Designing a minibinder against a cytochrome c oxidase subunit

The target is a cytochrome c oxidase subunit from therian mammals, or possibly one domain of it.

Target sequence: LLESAMSNYSTPPFDPRFPNQNQTRNCYQNFLDFHRCTKIMKRRGKDSSPCDYYRKVYHSLCPLSWVQRWTDQIREGTFPGKI

Starting binder sequence: SVEEAVRIILEVARRSPRARRNIEYLFENHPEYSLHALIEKAAYIALLYMPPGSPAARRLREDILEIRRIRREAAEYARRRRNQ

Every structure, and every gain or loss in binding, is a computed estimate rather than a measurement.

1. What happens when the starting binder takes Glu24 to Arg, Pro31 to Gly and Ala74 to Lys? Glu24 grazes target Leu2, Pro31's backbone hydrogen-bonds to target Ser65, and Ala74 rests against target Leu61. The variant is predicted to bind far more weakly, and the starting design remains the parent. No reliable complex emerges. Glycine may loosen the loop, or lysine may crowd target Leu61, but the effects cannot be separated.

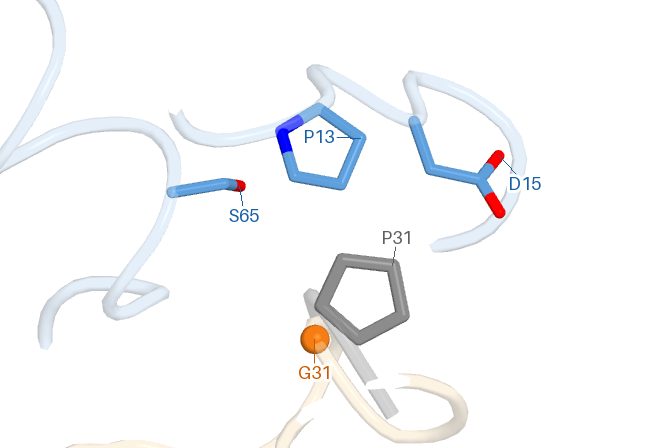
Pro31 to Gly is overlaid on the parent's pose, with the old side chain gray, the new orange, and target Pro13, Asp15 and Ser65 blue. Throughout, dashed lines are the polar contacts of just the one model drawn; a bond that most other predictions lack is treated as absent in the text.

2. What do Glu32 to Leu and Ala78 to Val do? Loop residue Glu32 touches target Phe18. Ala78, in helix 4, meets target Asn26 and Leu61, with a backbone hydrogen bond to the former. This variant is predicted to bind far more tightly and becomes the parent. In a shifted pose, Leu32 lies against target Pro63, while Val78 contacts target Asn22, Gln23 and Leu61, its backbone bonding to Asn22. Binder Arg81 trades packing for a hydrogen bond with target Asn26, and binder Leu10 leaves target Leu2. Better nonpolar packing at either substituted site may explain the gain.

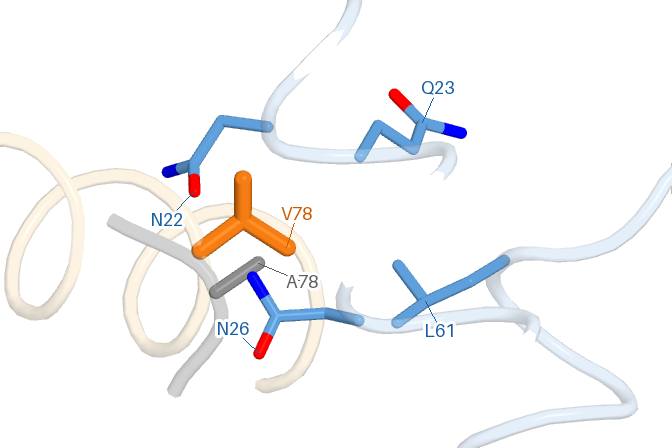
Ala78 to Val is shown with target Asn22, Gln23, Asn26 and Leu61.

3. How do Ile70 to Tyr, Ala74 to Met and Arg81 to His fare? In helix 4, Ile70 touches target Lys56 and Ala74 touches target Leu61; just beyond, Arg81 hydrogen-bonds to target Asn26. The variant is predicted to bind far more weakly and is dropped. Its placement is uncertain, perhaps because larger side chains crowd the helix face or the arginine's bond is lost.

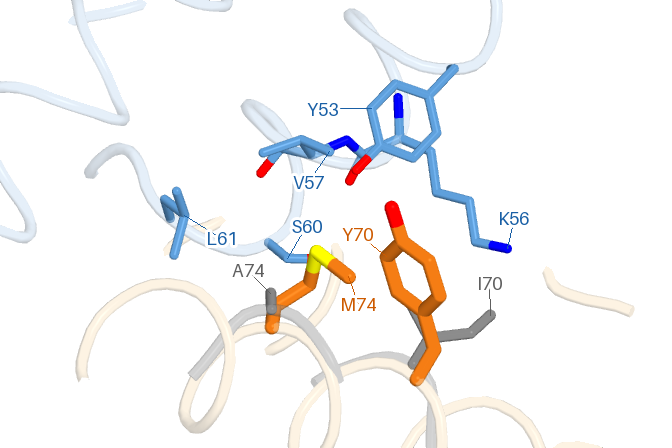
Ile70 to Tyr and Ala74 to Met are overlaid on the parent's pose beside target Tyr53, Lys56, Val57, Ser60 and Leu61.

4. What about Arg81 to Pro alone, replacing that partner of target Asn26? Predicted binding is far weaker, so the parent stays. Proline makes no lasting contact, and the binder shifts: Tyr77 loses target Asn26, while Val78's hydrogen bond and Arg82's contact with target Asn22 disappear. Proline cannot donate a hydrogen bond and may also distort the end of helix 4.

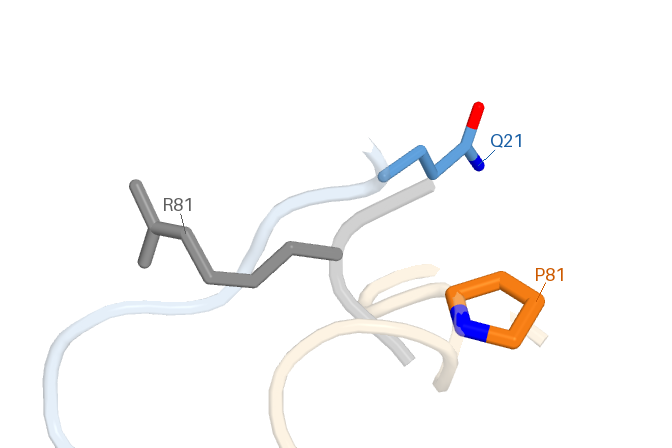
Arg81 to Pro is shown near target Gln21, with the parent overlaid on the new pose.

5. Does Leu35 to Ile make a difference? Leu35, in helix 3, nestles against target His59 and Leu64 and shares a backbone-to-backbone hydrogen bond with His59. The variant is predicted to bind far more weakly, and leucine stays. No dependable pose is found. The two residues are equal in size and both nonpolar, so shape probably matters: isoleucine branches closer to the backbone.

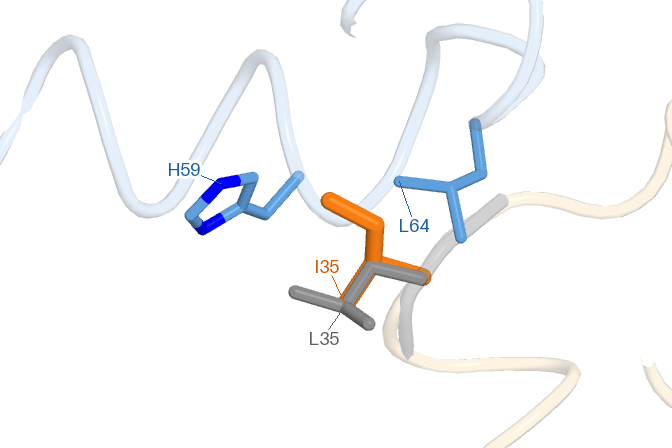
Leu35 to Ile is overlaid on the parent's pose beside target His59 and Leu64.

6. How does Leu35 to Asn behave at the same contact with target His59 and Leu64? It is predicted to bind far more weakly and is set aside. The complex is poorly defined; a polar amide probably cannot replace leucine's hydrophobic packing.

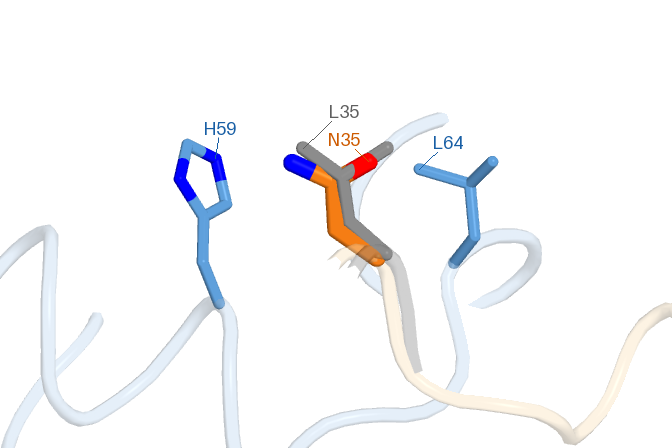
Leu35 to Asn is overlaid on the parent's pose beside target His59 and Leu64.

7. What follows from Arg20 to Ala in helix 2? Arg20 forms a salt bridge with target Glu3 in the starting design but has no stable contact in the parent. The variant is predicted to bind more tightly and becomes the parent. The pose shifts, though Ala20 has no lasting partner either, so direct contacts do not explain the gain.

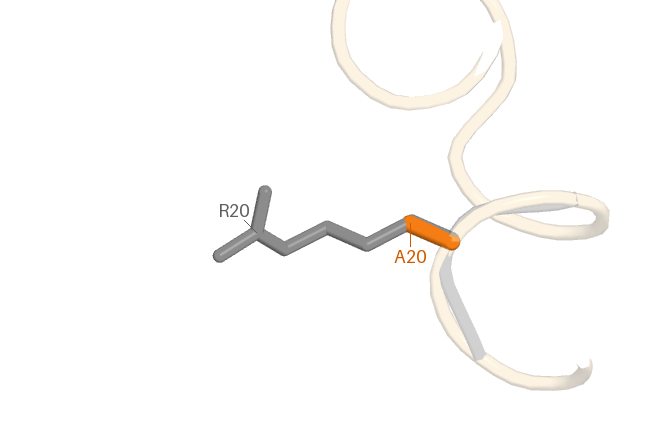
Arg20 to Ala is shown with the parent overlaid on the new pose and no target residue close enough to draw.

8. What is the effect of Pro31 to Gly, Tyr77 to Phe and Arg81 to Met? Pro31's backbone bonds to target Ser65, and Arg81 bonds to target Asn26. Tyr77, in helix 4, lies against target Asn26 and Val57 and hydrogen-bonds to Asn30. Predicted binding is far weaker, leaving the parent unchanged. No trustworthy pose results. Removing two hydrogen-bonding groups could be responsible, as could a more flexible loop.

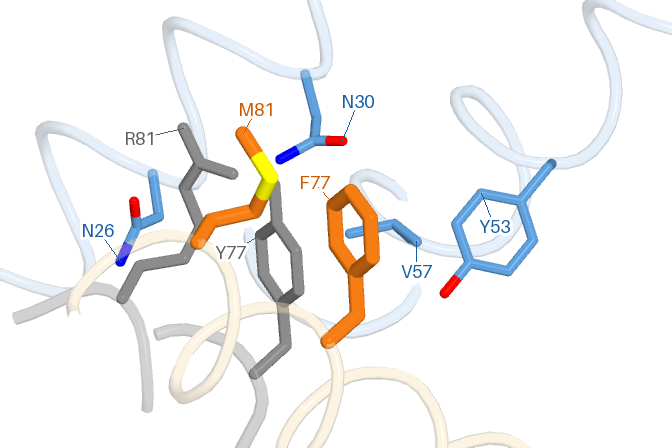
Tyr77 to Phe and Arg81 to Met are shown with target Asn26, Asn30, Tyr53 and Val57.

9. How does the binder respond to Leu35 to Glu, His36 to Ser and Arg71 to Pro? Leu35 contacts target His59 and Leu64. Its neighbour His36 touches target Lys56, His59 and Ser60, hydrogen-bonding to the latter two, while Arg71 brushes target Ser60. The variant is predicted to bind far more weakly and is discarded. With no clear pose, plausible causes include charge at a nonpolar contact, loss of the histidine ring and a proline kink in helix 4.

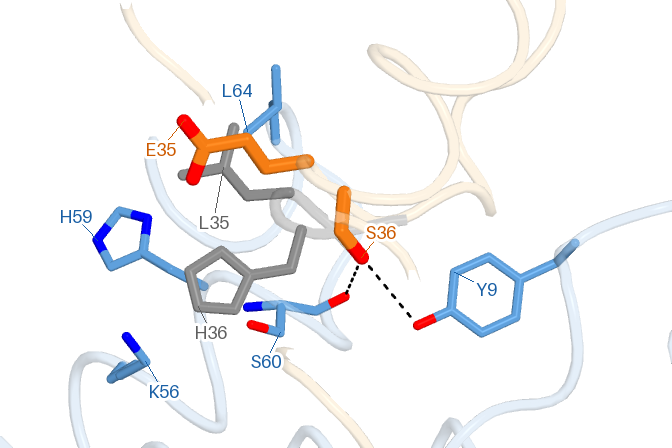
Leu35 to Glu and His36 to Ser are shown with target Tyr9, Lys56, His59, Ser60 and Leu64.

10. What comes of Tyr25 to Phe, Asn29 to Arg and Tyr33 to Met? The first two, in helix 2, have no persistent target contact, while loop residue Tyr33 bonds backbone to backbone with target Leu64. This variant is predicted to bind more tightly, and all three substitutions carry forward. Met33 keeps the backbone bond, and Phe25 and Arg29 gain no steady partners. The pose adjusts and binder Leu32 picks up target Arg17, which may help, although no single substitution can be credited.

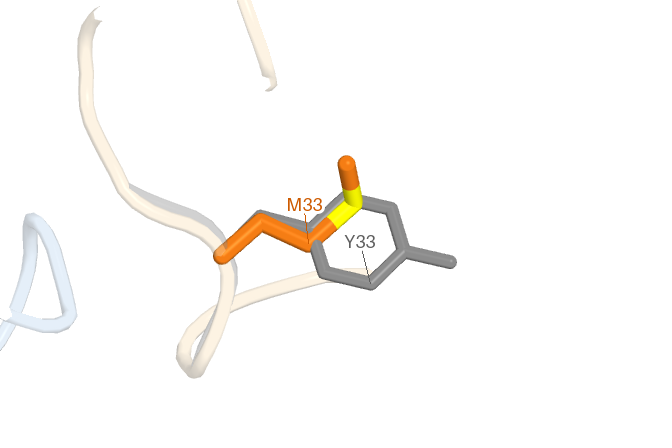
Tyr33 to Met is shown with the parent overlaid on the new pose and no target residue close enough to draw.

11. Does Glu24 to Asp matter? This helix 2 residue only skims target Leu1. The variant is predicted to bind far more weakly, so glutamate stays. No reliable pose emerges, and so slight a contact does not explain the loss. Aspartate keeps the charge but favors helices less, which may contribute.

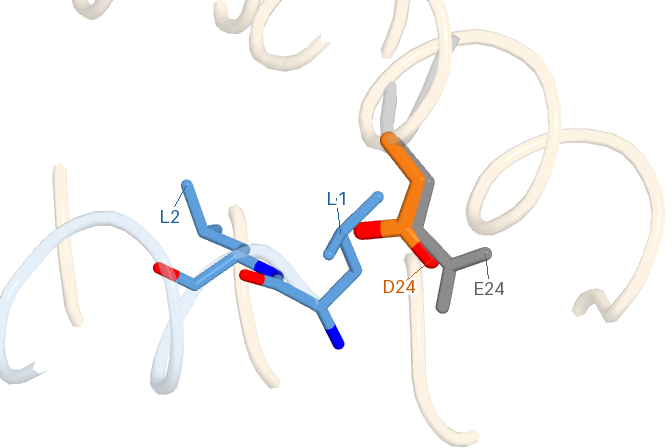
Glu24 to Asp is overlaid on the parent's pose beside target Leu1 and Leu2.

12. What happens with Ile23 to His and Leu35 to Trp? Ile23, in helix 2, lightly touches target Leu2, and Leu35 sits against target His59 and Leu64. The pair is predicted to bind far more weakly and is not kept. The binding arrangement is unresolved. Tryptophan may be too bulky, and histidine may disturb the binder's own packing.

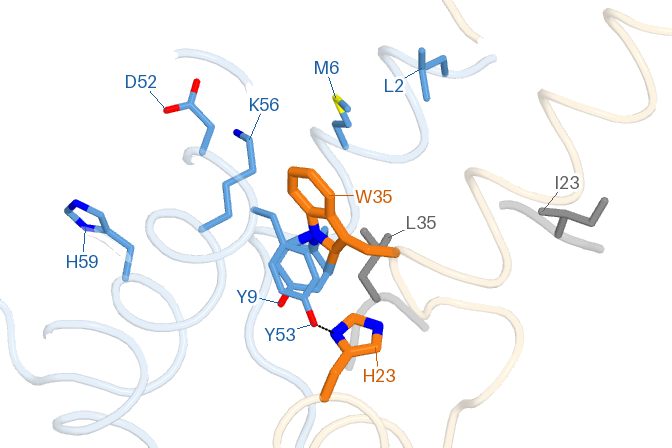
Leu35 to Trp and Ile23 to His are shown with target Leu2, Met6, Tyr9, Asp52, Tyr53, Lys56 and His59.

13. How do Val6 to Ala, Phe27 to Asp and Arg81 to Met compare with the parent? Val6, in helix 1, has no stable contact; Phe27, in helix 2, covers target Leu2, Ala5 and Leu64; and Arg81 bonds to target Asn26. Predicted binding is far weaker, and the parent stands. There is no convincing pose. Aspartate probably suits the nonpolar patch poorly, though the other substitutions may contribute.

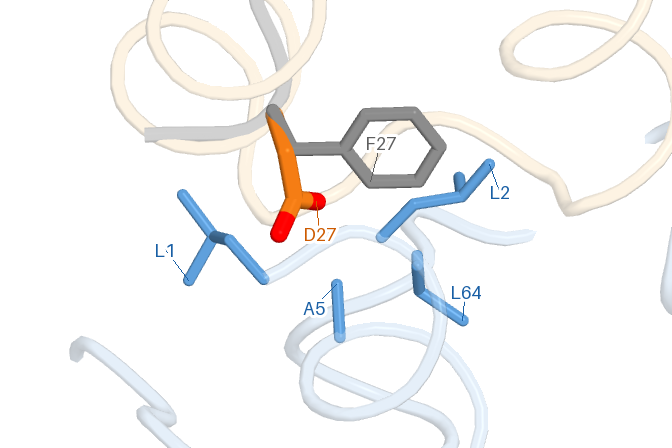
Phe27 to Asp is overlaid on the parent's pose beside target Leu1, Leu2, Ala5 and Leu64.

14. What do Leu32 to Glu, Leu35 to Arg and Ala74 to Lys bring? Leu32 contacts target Arg17, Phe18 and Pro63; Leu35 meets target His59 and Leu64; and Ala74 touches target Leu61. The variant is predicted to bind far more weakly and is rejected. It cannot be placed reliably, plausibly because these packing sites would now have to bury charges.

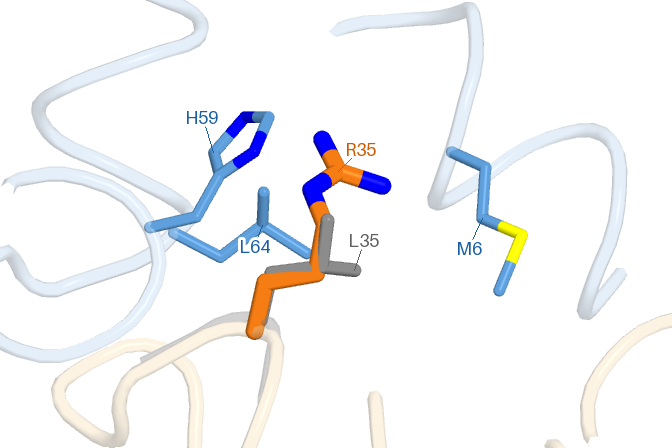
Leu35 to Arg is overlaid on the parent's pose beside target Met6, His59 and Leu64.

15. How does Leu35 to Asn fare in the current parent, where leucine still meets target His59 and Leu64? Again the variant is predicted to bind far more weakly and is dropped. Its pose is again uncertain, suggesting that the intervening substitutions have not relaxed the need for leucine.

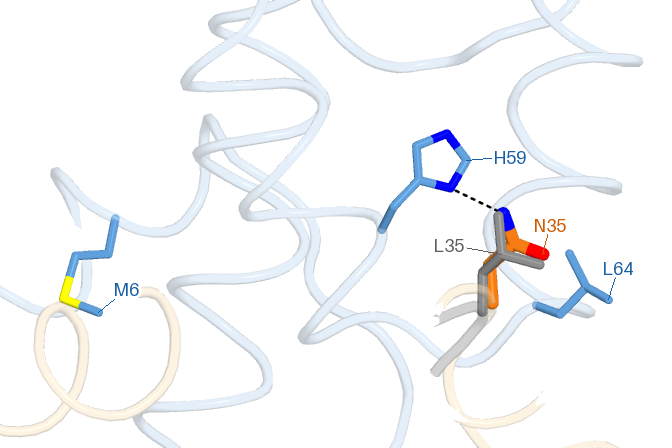
Leu35 to Asn is shown with target Met6, His59 and Leu64.

16. What results from Glu28 to Tyr in helix 2 and Asn83 to Asp in the binder's tail? Neither original residue consistently touches the target. The variant is predicted to bind far more weakly, so the parent is retained. No dependable complex emerges, and the contacts offer no explanation.

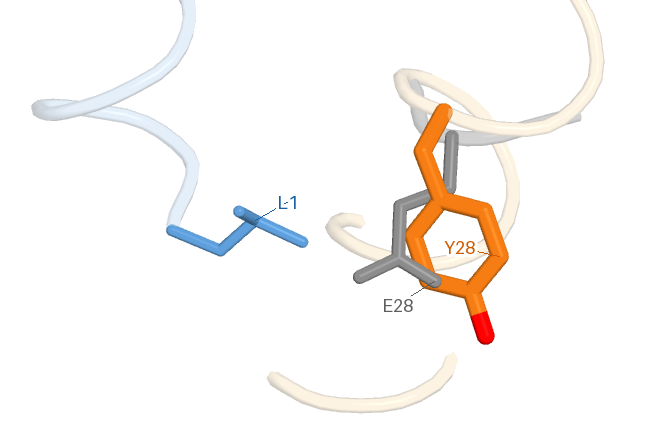
Glu28 to Tyr is overlaid on the parent's pose beside target Leu1.

The best design is variant 10, which is predicted to bind far more tightly than the start through a confidently modelled interface. It carries Arg20 to Ala, Tyr25 to Phe, Asn29 to Arg, Glu32 to Leu, Tyr33 to Met and Ala78 to Val.

Final binder sequence: SVEEAVRIILEVARRSPRAARNIEFLFERHPLMSLHALIEKAAYIALLYMPPGSPAARRLREDILEIRRIRREAAEYVRRRRNQ

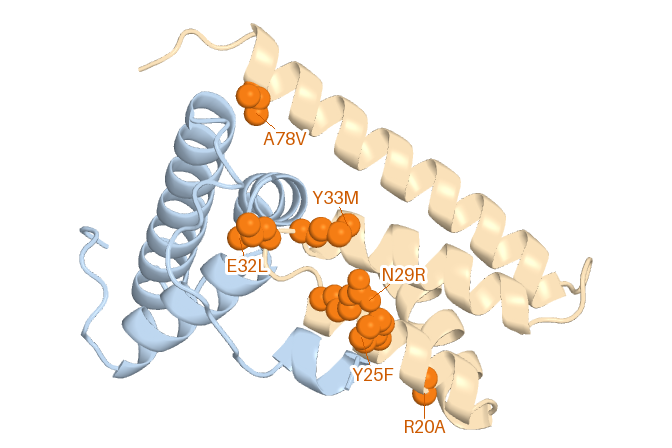
The final complex shows the target in pale blue and the binder in pale orange, with side chains that differ from the start as orange spheres.

The predictions favor a binder whose residues 31 to 36 hydrogen-bond, largely through backbone, to target His59, Ser60, Leu64 and Ser65. The clearest preference is for leucine at binder position 35, where even isoleucine is disfavored. Around it, the best design keeps His36 against target Ser60 and aromatic Phe27 over target Leu2, Ala5 and Leu64.

Nonpolar Leu32 and Val78 are favored as a pair, facing target Phe18 and Pro63 at one site and target Leu61 at the other. Along helix 4 and just beyond, the favored design retains Ile70, a small Ala74, and Tyr77 and Arg81 as hydrogen-bond partners for target Asn30 and Asn26.

The predictions argue against proline at binder position 81 and, from combined substitutions only, against charge or much greater bulk at the packing sites and glycine at position 31. Binder positions with little target contact also deserve care, since the predictions prefer alanine to arginine at 20 and strongly prefer glutamate to aspartate at 24.